# A minibinder against a Flavobacterium periplasmic heavy metal sensor

The target, a periplasmic heavy metal sensor from Flavobacterium, or possibly one domain of it: MLAFTINANAQENKSNAQENAKKESLELAQVVGISGTQVADFERLFEMKNQTLEIQDLSVERRTEMTRIVDLKIRASLTAEQMAKLEANTALYNKLVGKQPEKK

The starting design, an 88-residue minibinder: SDELSEEDEESLGIVILLFLVSVRKRLKRRGISSFKDASEEELRELWEGSSEKMRDKFFDFFTFGSGYSREEFERLMFRNYKRHIRNQ

The site was mostly helical. Target residues L45, M48, I55, M66, I69 and L72 offered nonpolar surface, accompanied by charged R44, E47, R68 and K73. The binder met them mainly with helix 1, helix 3 and the loop after helix 3. Every structure and outcome here was predicted by computer, and none was tested in the laboratory.

## Helices 1 and 3 around target M48

We begin with the binder swaps F61->M and F62->L, in helix 3. F61 had packed against target L45, M48, M66, I69 and K73, and both residues made backbone hydrogen bonds to K73. The pair was computed to be unfavorable. M61 kept only M48, and L62 merely grazed K73. Losing the broad aromatic contact probably hurt, though the swaps were not separated.

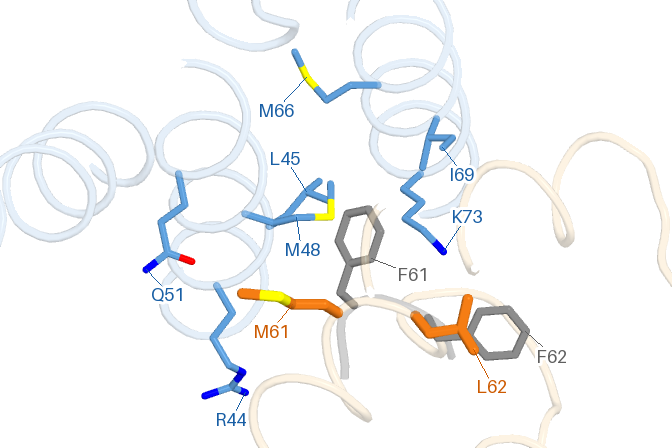
F61->M and F62->L near target L45, M48, M66, I69 and K73, with old side chains gray, new ones orange and target residues blue. Only one of the repeated predictions is pictured each time, with dashes for its possible hydrogen bonds; the description keeps to bonds found in a majority of the models.

Next came L18->P in helix 1, where leucine had rested on target M48, Q51, T52 and I55. This variant was computed to be unfavorable. Proline hardly reached the target, the binder shifted, and its I14 and L17 lost packing. Proline likely both shortened the reach and disturbed the helix.

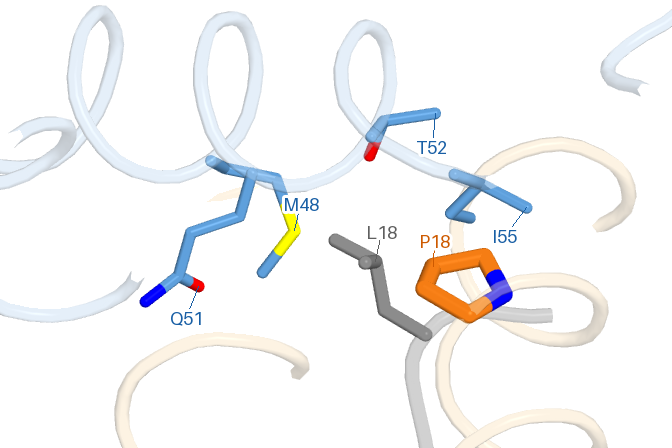
L18->P beside target M48, Q51, T52 and I55.

S22->K in helix 1 came with D60->A in helix 3. S22 had no lasting contact, while D60 formed a salt bridge with target R44. Together they were computed to be favorable, and the variant became the running best. K22 brushed target Q51, and A60 packed against R44. The salt bridge was apparently dispensable, although either swap could have supplied the gain.

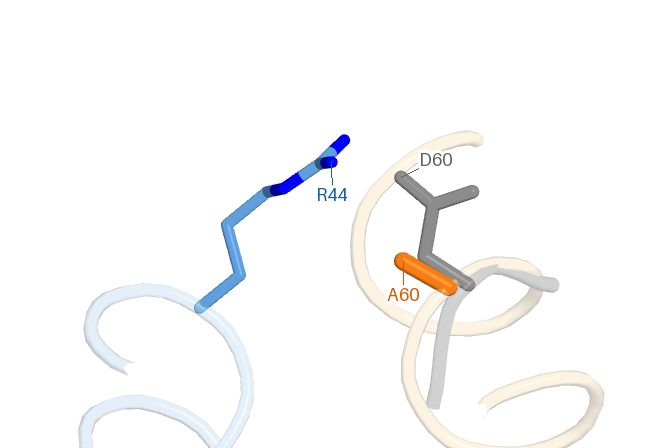
D60->A beside target R44.

## The start of helix 1, with swaps elsewhere

Binder E7 lay against target L72. The swap E7->D was computed to be neutral and was not kept. D7 retained L72 and added a salt bridge with target R68, perhaps too exposed to water to matter.

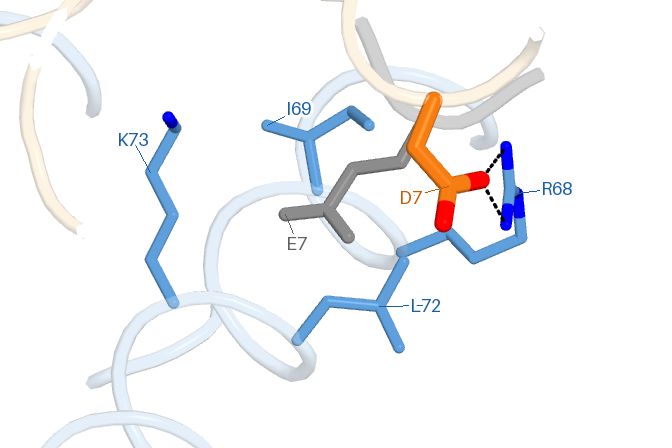
E7->D near target R68, I69, L72 and K73.

Another variant combined E7->V, at that same L72 contact, with A60->I, where alanine touched target R44. The result was computed to be favorable, giving a new running best. V7 stayed on L72, and I60 covered target D41 as well as R44. Larger or better-matched nonpolar surfaces plausibly helped, but neither swap can take the credit alone.

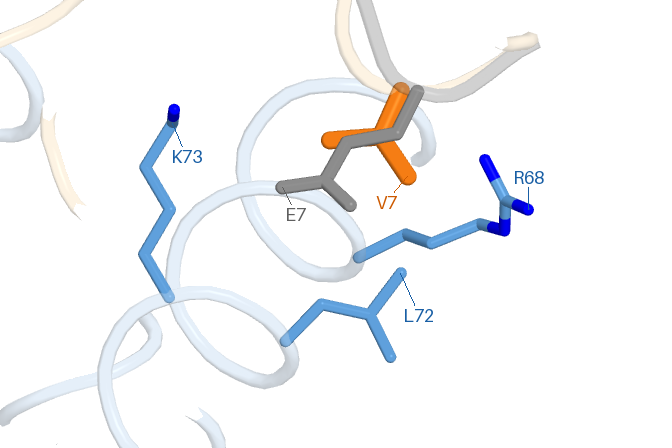
E7->V near target R68, L72 and K73.

L18->Y was then paired with F61->D. L18 had contacted target M48 and I55, and F61 the patch of L45, M48, M66 and I69. This combination was computed to be strongly unfavorable. No reliable binding position emerged, so there were no contacts to read. Placing a carboxylate on that greasy patch was likely costly, and tyrosine's bulk may have contributed.

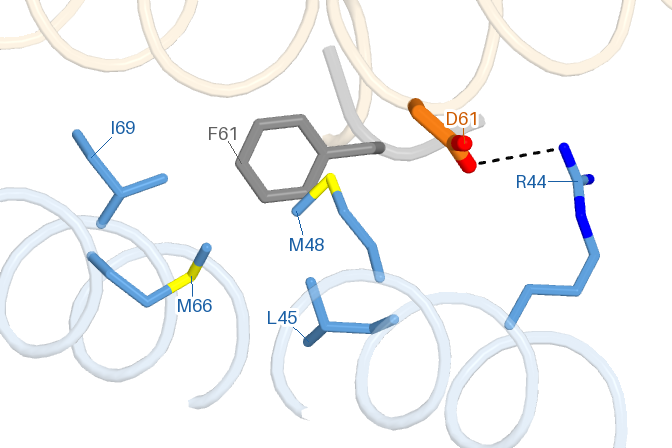
F61->D among target R44, L45, M48, M66 and I69.

S34->D changed a binder loop residue that had no persistent target contact. It was computed to be neutral and was left behind. Aspartate also stayed clear of the target, which probably explains the indifference.

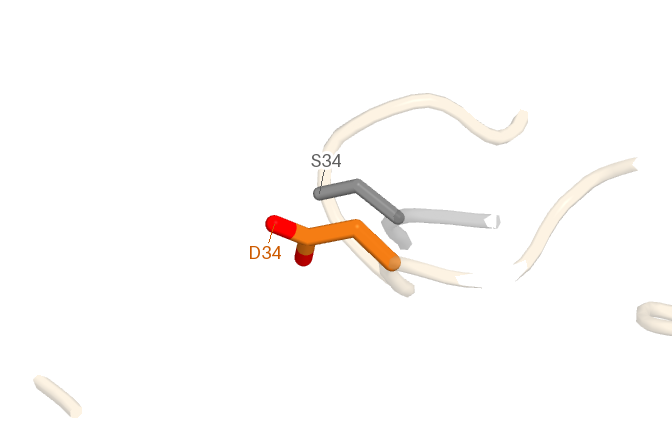
S34->D, with no target residue close enough to draw.

## The middle of helix 1

What about L18->F, replacing the leucine on target M48 and I55? That was computed to be unfavorable. The ring touched target M48, Q51, T52 and I55, but binder I14 lost target T52 and binder L17 lost I55. The larger side chain seemingly gained its contacts at its neighbors' expense.

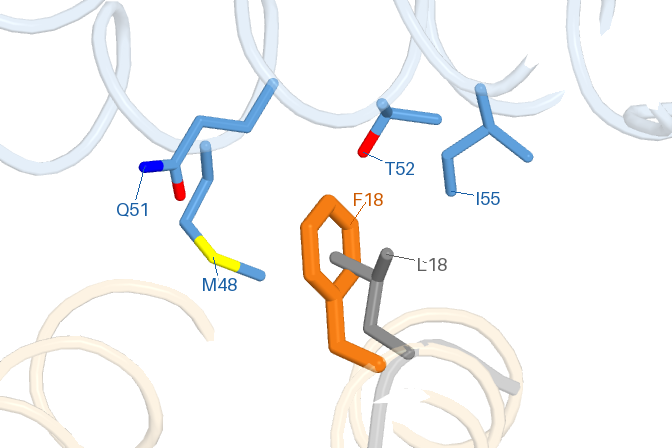
L18->F beside target M48, Q51, T52 and I55.

E6->L and L17->S came together. E6 had formed a salt bridge with target R68, and L17 had leaned on target I55. The variant was computed to be strongly unfavorable, and the binder could not be placed with confidence. Losing the charge pair, the nonpolar contact or both could have been responsible.

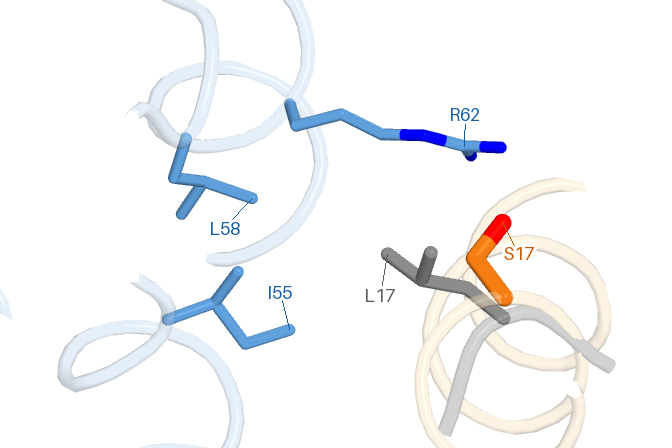
L17->S near target I55, L58 and R62, with the variant laid onto the earlier design's pose.

## Helix 3 opposite target R44, E47 and M48

Now consider K57->L. The lysine had packed along target R44, E47 and M48, with a salt bridge to E47 and a hydrogen bond to Q51. The swap was computed to be favorable and was carried into the running best. Leucine kept the packing without those polar bonds. Meanwhile binder K22 hydrogen-bonded to Q51, and binder L17 and V21 gained target R62 and I55, respectively. Methionine and the carbon stems of the charged residues apparently suited a nonpolar partner.

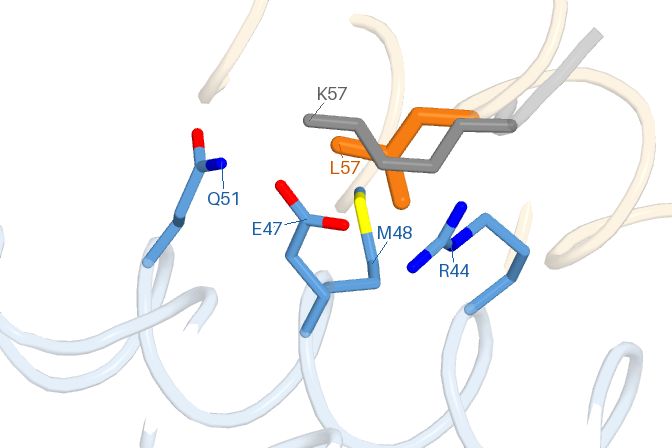
K57->L beside target R44, E47, M48 and Q51.

S11->N in helix 1 accompanied L57->D. S11 had only skimmed target I69 and K73, while L57 covered R44, E47 and M48. The two were computed to be unfavorable. N11 packed on I69 and hydrogen-bonded to K73, and binder D57 and D56 formed salt bridges with R44. These additions probably failed to repay the lost leucine packing, though N11 may share the blame.

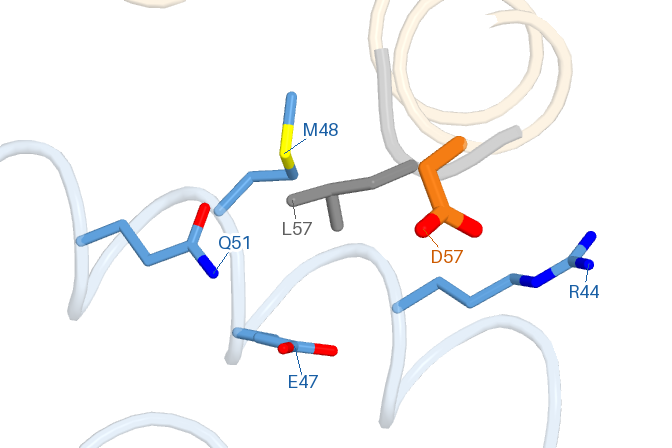
L57->D beside target R44, E47, M48 and Q51.

L57->Q changed that same leucine on target R44, E47 and M48 by itself. It was computed to be unfavorable. Glutamine retained only the M48 packing and bonded to target Q51, which binder K22 released. This again suggested that nonpolar coverage mattered more here than polar bonding.

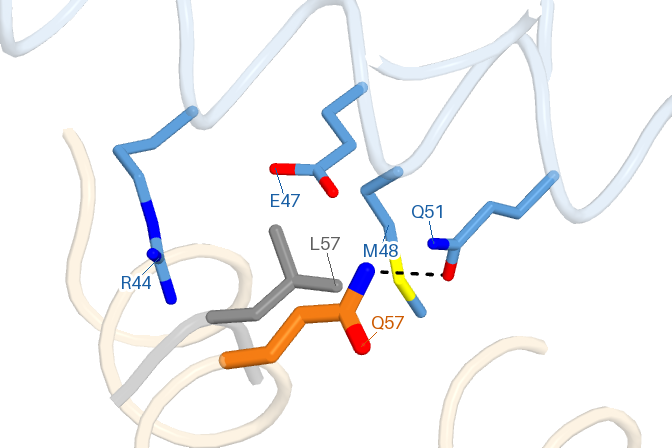
L57->Q beside target R44, E47, M48 and Q51.

Next door, binder F58 rested on target M48. F58->V was computed to be strongly unfavorable. Valine made no lasting target contact, and binder I14 lost target T52. The ring may have supported the binder's own fold as well as touching M48, since the cost exceeded what its modest contact would suggest.

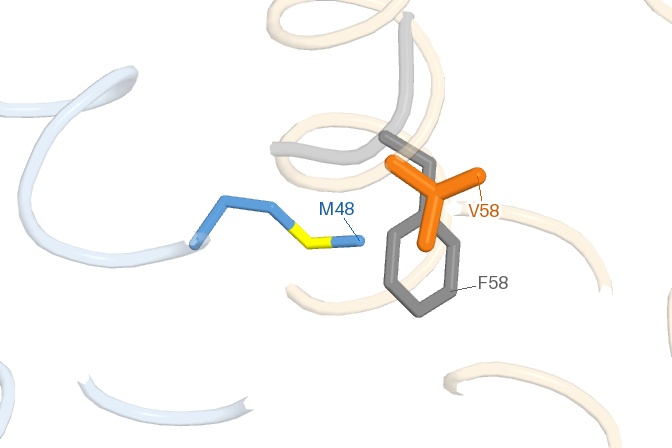
F58->V beside target M48.

## Outer positions, helix 3 and the following loop

I16->V in helix 1 and R86->K in helix 4 both changed residues without steady target contacts. The variant was computed to be neutral and was not adopted. Neither replacement engaged the target, and although binder E10 lost its packing on target E65, these conservative swaps seemed to matter little.

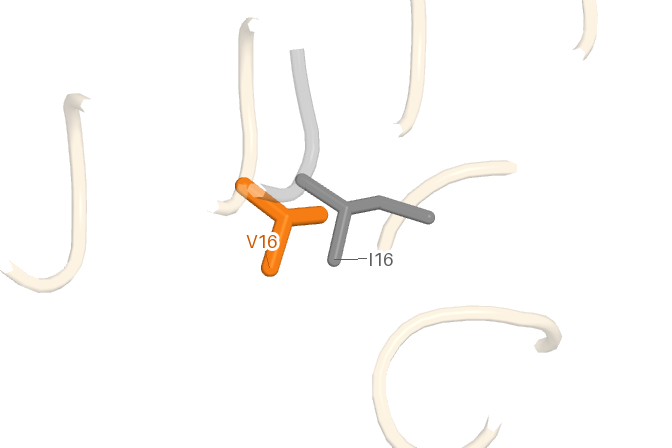
I16->V, with no target residue close enough to draw.

K53->R in helix 3 was combined with F64->M in the loop. K53 had grazed target Q18, while F64 packed against D41, F42, L45, K73 and S77 and made a backbone hydrogen bond to K73. The outcome was computed to be neutral, so the running best stood. R53 packed on Q18 and formed a salt bridge with target E47. M64 kept D41, F42, L45 and the backbone bond. Either both swaps were tolerated or their effects cancelled.

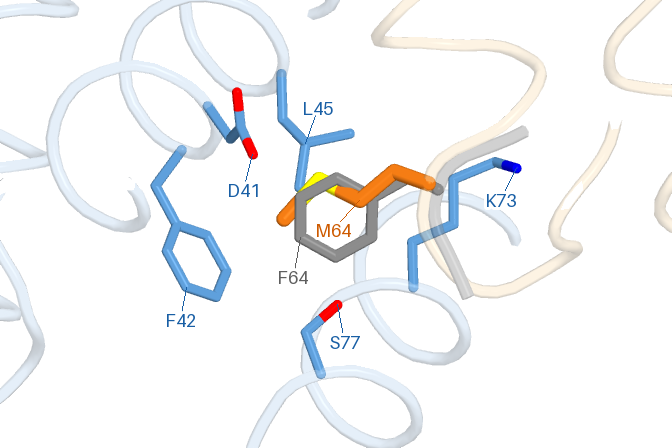
F64->M near target D41, F42, L45, K73 and S77.

L17->M came with F64->V, replacing the leucine on target I55 and R62 and that same loop phenylalanine. This too was computed to be neutral and was not retained. M17 touched target L58 and R62, while V64 kept only the backbone bond to K73. The ring's extensive packing thus appeared replaceable, unless methionine compensated.

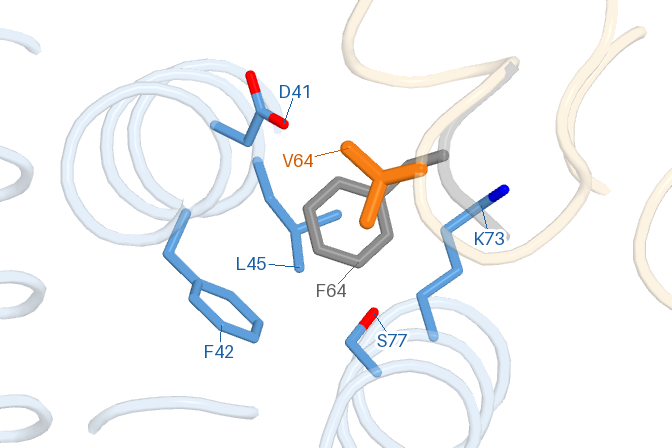
F64->V near target D41, F42, L45, K73 and S77.

F58->L and F61->Y altered the helix 3 rings, both of which touched target M48, with F61 also reaching L45, M66 and I69. The pair was computed to be strongly unfavorable. L58 still met M48, but Y61 lost M66 and I69, and binder I14 lost target T52. The added hydroxyl may have fitted the nonpolar patch poorly, and losing the F58 ring may also have hurt.

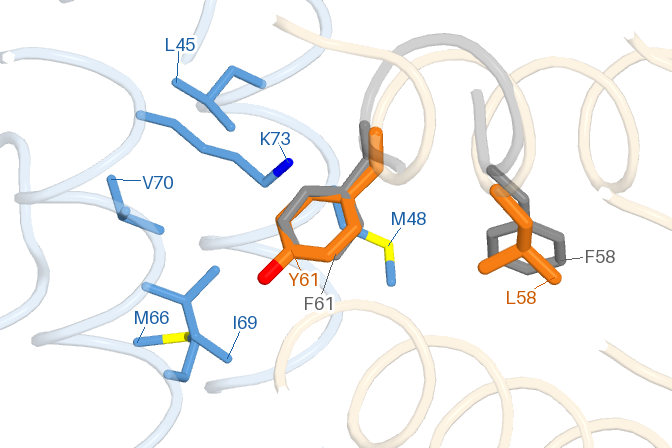
F61->Y and F58->L near target L45, M48, M66, I69 and K73.

## What this target wants

The best design overall was the K57->L variant: SDELSEVDEESLGIVILLFLVKVRKRLKRRGISSFKDASEEELRELWEGSSEKMRDLFFIFFTFGSGYSREEFERLMFRNYKRHIRNQ

Relative to the start, it carried E7->V, S22->K, K57->L and D60->I. It was computed to be far more favorable, with a confidently predicted interface.

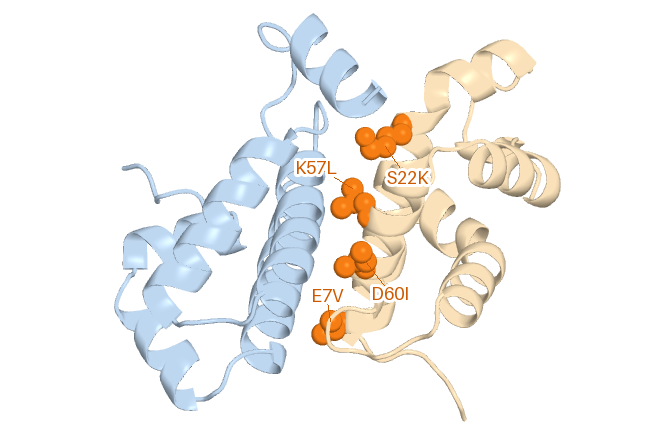
The final complex, with the target pale blue, the binder pale orange and side chains that differ from the start as orange spheres.

The predictions favored a nonpolar center around target M48, with binder F58 against it and F61 reaching across L45, M66 and I69. Every variant that altered either ring fared worse, although F61 was never changed alone. They favored leucine at binder 18, beside target M48 and I55, and at 57, across R44, E47 and M48. Binder V7, K22 and I60 belonged to favorable pairs, so their individual worth remained uncertain.

Binder 64 tolerated smaller nonpolar residues in the pairs tried, always keeping its backbone bond to target K73, and 17 accepted methionine. The predictions argued against proline or an aromatic ring at 18, shrinking 58, and trading the nonpolar packing at 57 for salt bridges or hydrogen bonds.